# Fitting a helical minibinder to a plant glutaredoxin

A protein surface that mixes hydrocarbon side chains with polar groups poses a chemical problem: a binder has to cover the nonpolar parts closely while leaving each polar group with either water or a hydrogen-bond partner. Here that surface belongs to a glutaredoxin domain-containing protein from flowering plants (Mesangiospermae), and its partner is an 85-residue minibinder.

Target sequence: MDKVIMKLASERAVVVFVRSNCGMCHAVTSLLQGELGVNAAVHELDKDPRGRDMERELSRRLGGAAVPAVFVGGSLVGGTNRVMSLHLAGDLVPMLKNAGALWL

Starting design: SSERKVDIAKKILRLLMEFLEGAEASGDIKGWRQELIDIIAFLGNFYDEVKDKIKKVSKETAEEVLRLFSDVREKAESLLKIANN

Predicted structure:
Amino acid sequence: MDKVIMKLASERAVVVFVRSNCGMCHAVTSLLQGELGVNAAVHELDKDPRGRDMERELSRRLGGAAVPAVFVGGSLVGGTNRVMSLHLAGDLVPMLKNAGALWL
Amino acid sequence: SSERKVDIAKKILRLLMEFLEGAEASGDIKGWRQELIDIIAFLGNFYDEVKDKIKKVSKETAEEVLRLFSDVREKAESLLKIANN
């Protein structure tokens, strides 16, 4: 399962794993896509036949809720709390630029 | 700047309110129980990260973001109470 997640996470500069009915997922994807203009790939686990196994692995890596799980440049950044903390600190935008997810 | 960080917080809170209003409109509030729990927990952590910035902004800005925190928390708690019944 780890190889499947890493393959998907490496296909774009930003990949977010979500459930389709998830408030924190909505907040994070809206921040990335709507506020920051990132072309993030969004993977809906509840629509993937492997989704239950992926949720278990993501929950293990995050140490809690499996979604949202945000990957930048193929590396797991974290879930909701981590992404929002990075943004408040001013560190999220430079991270996105370094991964090629944002232009200038 | 503290003003910009509080503006970011307000946008995040408004996105959460949009979600809560959609969950309410869905008519299946029990299906959202875990999400409501997660939102309430997030709000506590998020407030702790923002509270010192709130002290450094204008009175008007502080009142706006504090009201948004209160409104989102109260909405999530109200819906959670419904989901638990």
């Amino acid at each position: 399962m780890d190889k499947v997640i890493m393959k998907l996470a490496s296909e774009r500069a930003v990949v977010v794993f979500v459930r389709s009915n998830c408030g924190m997922c909505h907040a994070v994807t809206s921040l990335l896509q709507g506020e920051l203009g990132v072309n993030a790939a969004v993977h809906e686990l509840d629509k993937d036949p492997r989704g239950r196994d992926m949720e278990r692995e993501l929950s293990r890596r995050l140490g809690g809720a499996a979604v949202p799980a945000v990957f930048v440049g193929g590396s797991l950044v974290g879930g909701t709390n981590r992404v929002m903390s990075l943004h408040l600190a001013g560190d999220l935008v430079p991270m996105l630029k370094n991964a090629g997810a944002l232009w200038l | 700047s503290s003003e910009r960080k509080v503006d970011i917080a307000k946008k995040i809170l408004r996105l959460l309110m949009e979600f809560l209003e959609g969950a309410e409109a869905s008519g299946d509030i029990k299906g959202w129980r875990q999400e409501l729990i997660d939102i309430i927990a997030f709000l506590g952590n998020f407030y702790d990260e923002v509270k010192d910035k709130i002290k450094k902004v204008s009175k008007e800005t502080a009142e706006e973001v504090l009201r948004l925190f209160s409104d989102v928390r109260e909405k999530a708690e109200s819906l959670l109470k419904i989901a638990n019944n």

All structures and effects described here come from computational assessment of the interface, not from experiment.

At the start, binder helix 1 lays I8, I12, L16 and F19 along a path from target L88, past M84 and M24, to G23. Helix 2 runs back alongside it, from binder W32 near target N21 to binder V50 near target L88. Each variant is made from, and compared with, the best design so far, called the working design.

## The ends of the interface and the M24 patch

I8V leaves predicted binding about the same. Valine is one carbon smaller than isoleucine, yet from this helix 1 position it still reaches target H87 and L88. The working design keeps I8, since only improvements are carried forward.

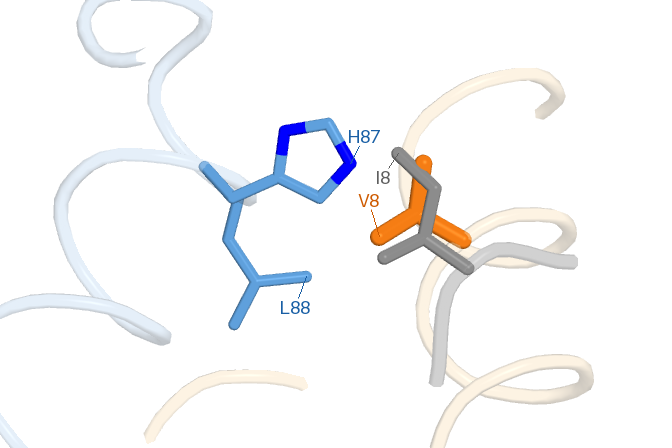
I8V beside target H87 and L88, with the old side chain in gray, the new one in orange and target residues in blue. Each close-up shows one of several predicted models, with close polar atoms joined by dashes; the discussion ignores those that don't recur across predictions.

F19M makes no appreciable difference to predicted affinity. The phenylalanine on helix 1 touches target C22 and G23, whereas methionine meets only G23, which suggests that the aromatic ring is dispensable.

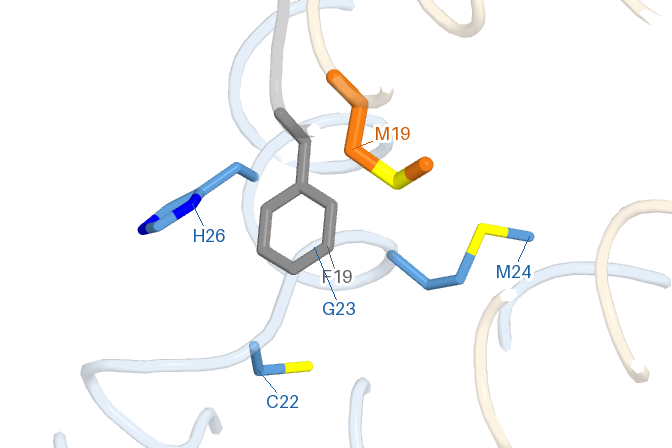
F19M with target C22, G23, M24 and H26.

With W32F, predicted binding holds steady. Either ring rests against target N21, so the smaller aromatic seems sufficient for this helix 2 contact.

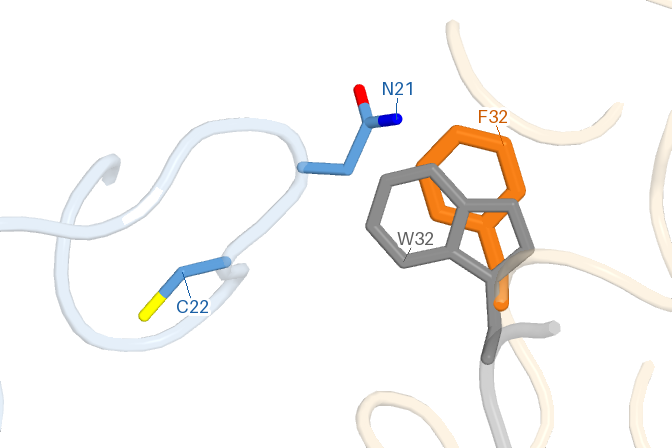
W32F next to target N21 and C22.

E18H is predicted to be neutral. The glutamate on helix 1 only grazes target H26, and histidine finds no lasting partner, as befits a peripheral position.

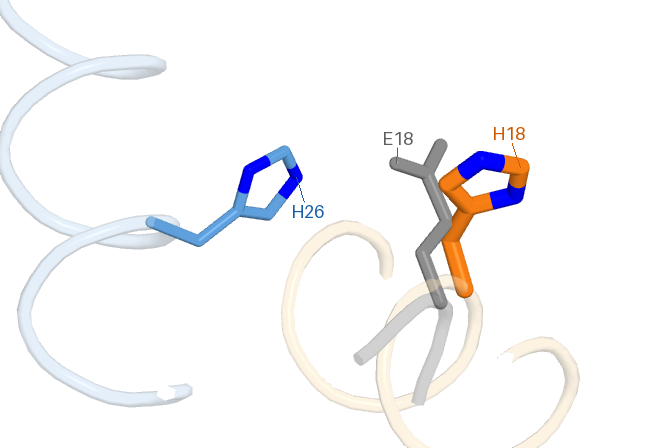
E18H near target H26.

I39V leaves predicted affinity where it was. Both branched side chains reach from helix 2 to target M24, and the extra carbon of isoleucine apparently adds little.

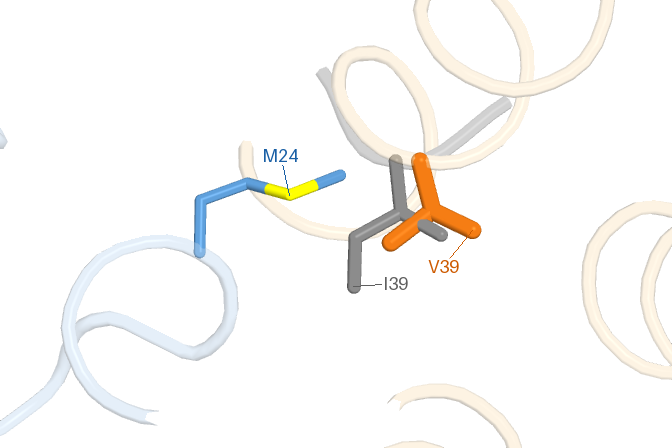
I39V and target M24.

## Around target L88 and along helix 1

E49M+V50R is predicted to diminish binding. In the working design, binder E49 hydrogen-bonds to target S85, and both E49 and V50 lie against target L88. The variant cannot be placed reliably, so its contacts are unknown. A long, charged arginine may be a poor substitute for valine beside a leucine, but that mutation is not tested alone.

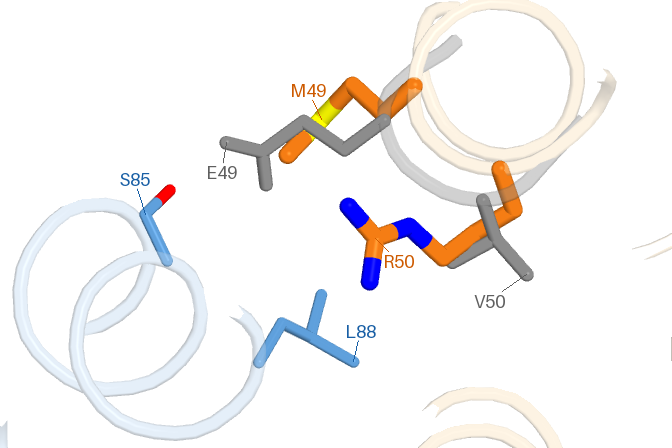
E49M+V50R laid onto the working design's pose, with target S85 and L88.

For K5Y+I39V, predicted binding is essentially unchanged. Tyrosine gives up the lysine's hydrogen bond to the backbone of target L88 but still touches that residue, and binder V39 again meets target M24. The hydrogen bond therefore looks replaceable.

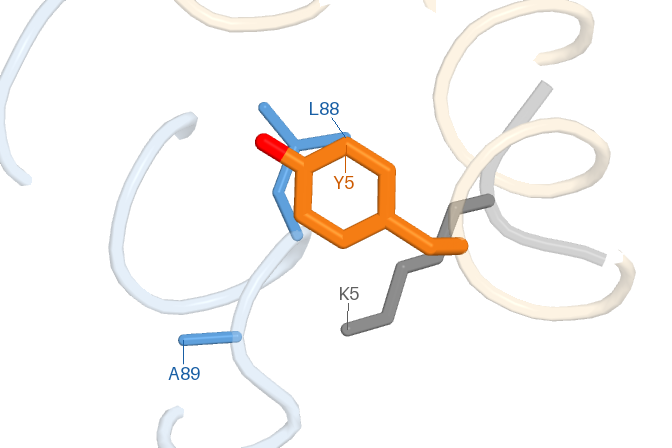
K5Y beside target L88 and A89.

With K5W+L15S, predicted affinity falls. The original helix 1 residues contact target L88 and S30, respectively, and the variant has no trustworthy modelled arrangement. Serine removes nonpolar surface and favors a helix less than leucine does, while tryptophan adds bulk. Either change could be responsible.

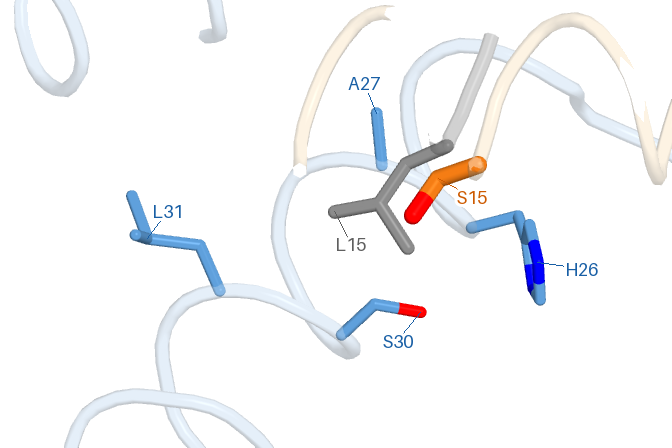
L15S with target H26, A27, S30 and L31.

## The nonpolar center and the backbone at G23

I12F is predicted to boost binding greatly. Isoleucine at this helix 1 position touches only target M84. Phenylalanine keeps that contact and extends to target A27, V28, L31 and T80, bridging two target helices. The ring probably fills a largely nonpolar hollow that isoleucine leaves open. Elsewhere, binder K5 shifts toward target H87, and binder L15 and F46 lose touch with target S30 and L88, respectively. I12F joins the working design.

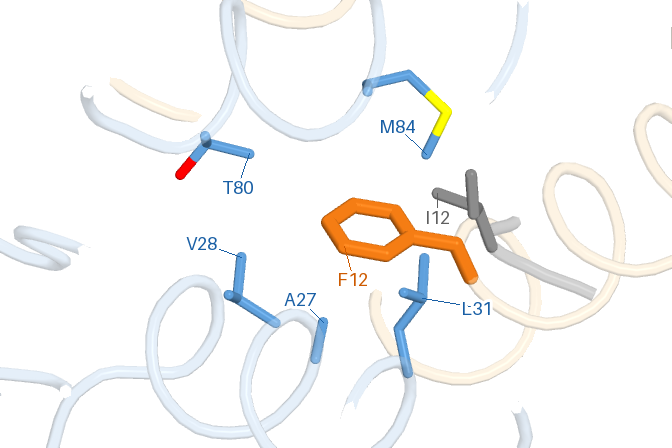
I12F among target A27, V28, L31, T80 and M84.

With E35S, predicted affinity rises. In the working design, this helix 2 glutamate lies against target C22 and hydrogen-bonds to the backbone of G23 and M24. Serine retains only the bond to G23, while binder L15 regains target S30 and binder I8 regains target L88. A plausible explanation is that a small, neutral hydroxyl satisfies the backbone without the cost of stripping water from a carboxylate. E35S is carried forward.

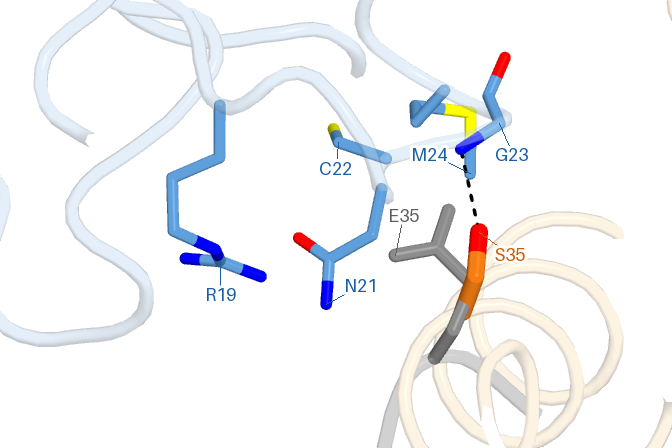
E35S with target R19, N21, C22, G23 and M24.

## The edge at target S85

E49M has little effect on predicted binding. Methionine loses the glutamate's hydrogen bond to target S85, stays against S85 and L88, and also reaches N81. Added packing may offset the lost polar interaction.

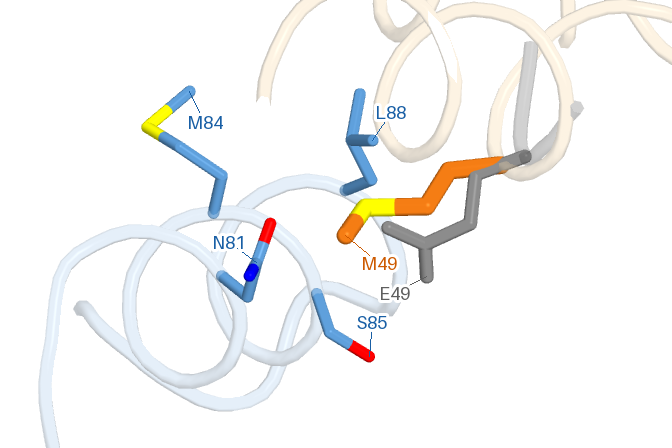
E49M near target N81, M84, S85 and L88.

E49L also leaves predicted affinity level. Leucine covers target S85 and L88 without a hydrogen bond, so that bond appears optional, although E49 stays. This tolerance casts suspicion on V50R in the earlier E49M+V50R pair, with the caveat that the working design has since changed.

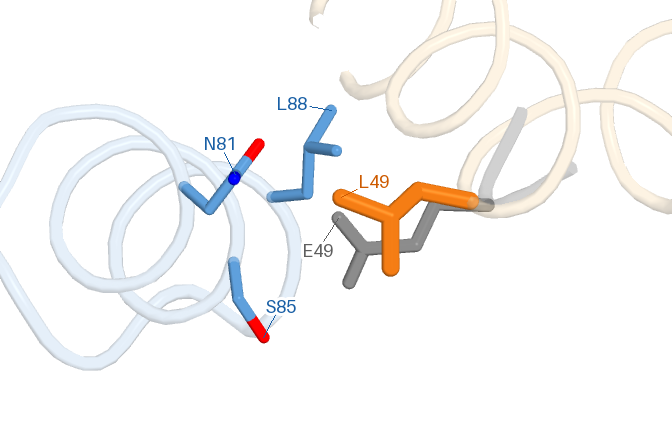
E49L near target N81, S85 and L88.

## The N21 loop and the length of helix 2

Predicted binding is stronger with F19A+G31Y. Alanine preserves the phenylalanine's contact with target G23. On helix 2, where glycine only brushes target N21, tyrosine rests against it and forms a hydrogen bond through its own backbone. Binder S35 also gains target C22, and binder I39 gains target G23. This end of the binder may be settling closer, through less bulk at position 19, new contact at position 31, or both. Both mutations enter the working design.

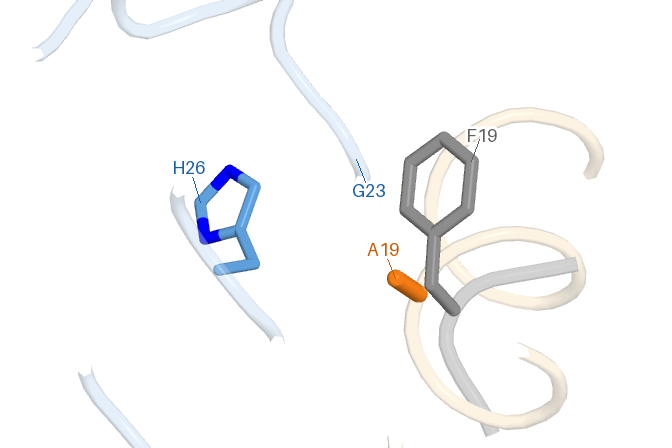
F19A beside target G23 and H26.

Y31A+N45Y produces no clear shift in predicted affinity. Alanine still touches target N21 but loses the hydrogen bond. Binder N45 hardly reaches target N81, whereas Y45 lies against it and bonds to its backbone. Meanwhile binder E49 loses its contacts with target S85 and L88, so gains and losses may cancel.

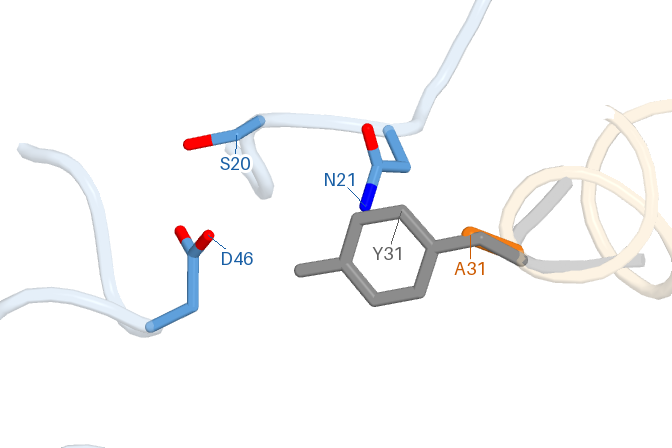
Y31A with target S20, N21 and D46.

I39V, made in the present working design, again leaves predicted binding much the same. Isoleucine now contacts target G23, while valine merely skims M24. The G23 contact from this position seems to matter little.

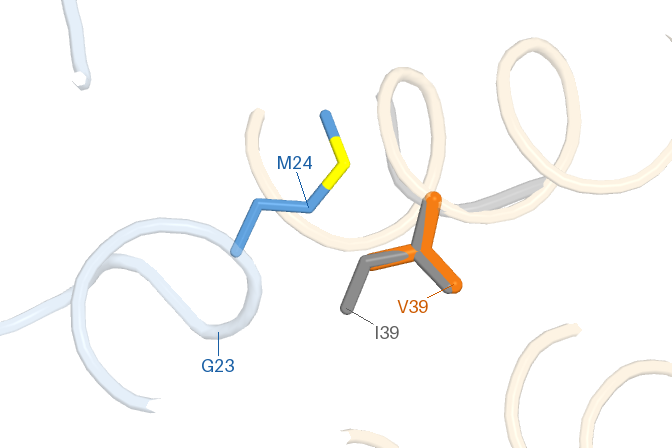
I39V with target G23 and M24.

D48N is predicted to neither boost nor diminish binding. Neither side chain has a persistent target contact from this helix 2 position, which probably explains why removing the charge makes no difference.

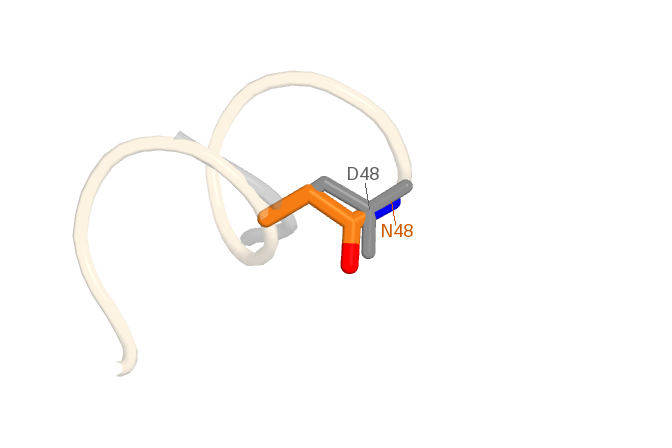
D48N, with no target residue close enough to be drawn.

With Y31G+L36F, predicted affinity stays about level. Glycine retains the backbone hydrogen bond to target N21 without the tyrosine's packing, and binder position 36 makes no steady target contact before or after. The tyrosine ring thus appears unnecessary. That hints at a role for F19A in the earlier gain, although the accompanying L36F prevents a clean assignment.

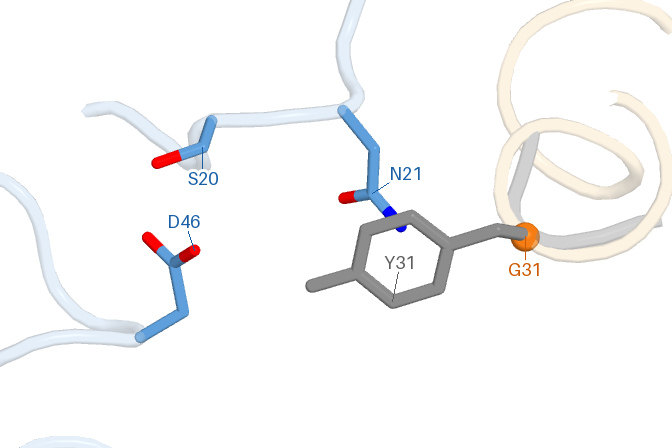
Y31G with target S20, N21 and D46.

Predicted binding is weaker with I8Y+F42L. Tyrosine at position 8 keeps target H87 but loses L88. Leucine at position 42 keeps target M24, T80 and N81 but loses M84, and binder F12 also loses target L31. Poorer coverage of the nonpolar surface is a likely cause, though it cannot be assigned to either mutation. The pair is not kept.

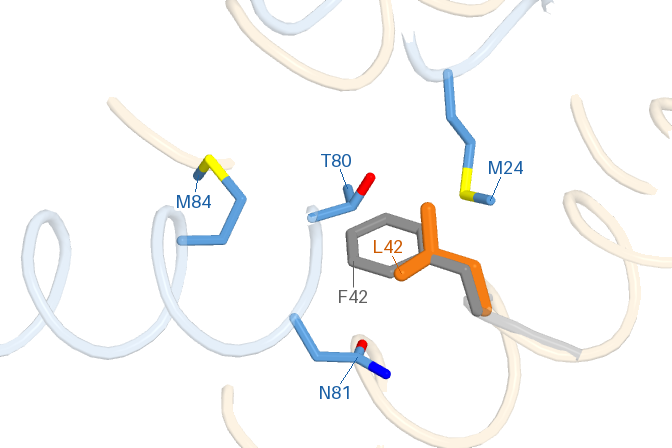
F42L among target M24, T80, N81 and M84.

W32N+S35Q is predicted to diminish binding. Tryptophan lies across target N21, C22 and H26, whereas asparagine makes no stable contact. Glutamine bonds to the backbone of target N21, replacing the serine's contact with C22 and bond to G23, and binder Y31 shifts toward those two target residues. Lost aromatic packing, a longer side chain near the target backbone, or both may be at fault. The working design keeps W32 and S35.

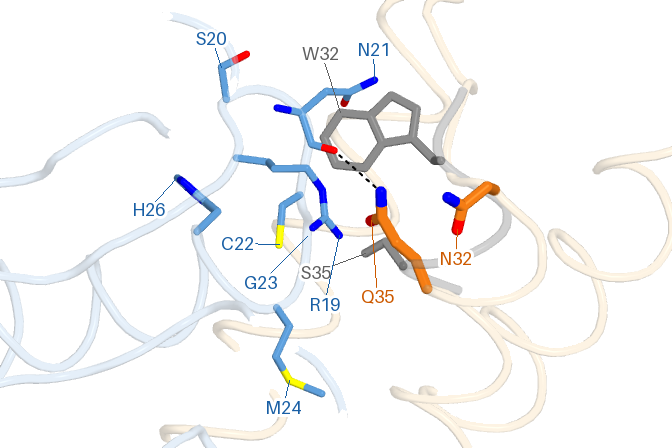
W32N+S35Q with target R19 through M24, and H26.

## The interface as a whole

The best design overall is I12F+F19A+G31Y+E35S, and its predicted binding is far stronger than that of the starting design. Its interface is modelled with confidence.

Final design: SSERKVDIAKKFLRLLMEALEGAEASGDIKYWRQSLIDIIAFLGNFYDEVKDKIKKVSKETAEEVLRLFSDVREKAESLLKIANN

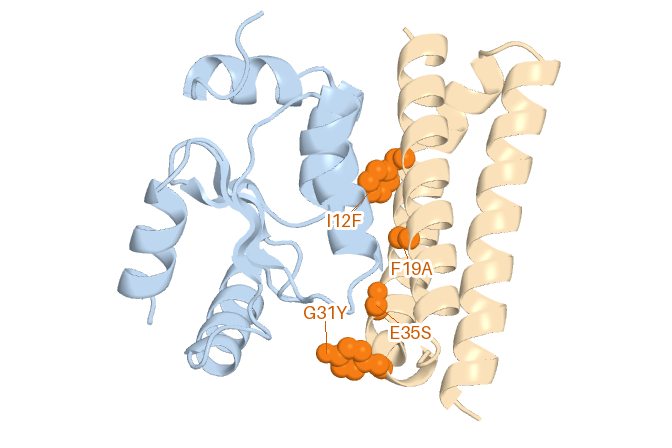
The whole final complex, with the target in pale blue, the binder in pale orange and side chains that differ from the start as orange spheres.

Above all, the predictions favor phenylalanine at binder position 12, where a large nonpolar ring spans target A27, V28, L31, T80 and M84. Around it, binder L15, L16 and F42 cover the center of the site, while I8, F46 and V50 surround target L88. Valine serves about as well as isoleucine at positions 8 and 39.

Near target N21 to G23, the predictions favor a small, neutral hydrogen-bonding side chain, serine, at binder position 35, and accept either tryptophan or phenylalanine at 32. Alanine at 19 is favored together with tyrosine at 31, though that ring seems optional. Binder positions 18, 48 and 49 tolerate the single mutations tried.

The changes to avoid are known only in pairs: methionine at 49 with arginine at 50, tryptophan at 5 with serine at 15, tyrosine at 8 with leucine at 42, and asparagine at 32 with glutamine at 35. Each pair makes a hydrophobic contact residue more polar or smaller. The predictions instead favor a well-filled nonpolar center, with a compact polar group where the binder meets the target's backbone.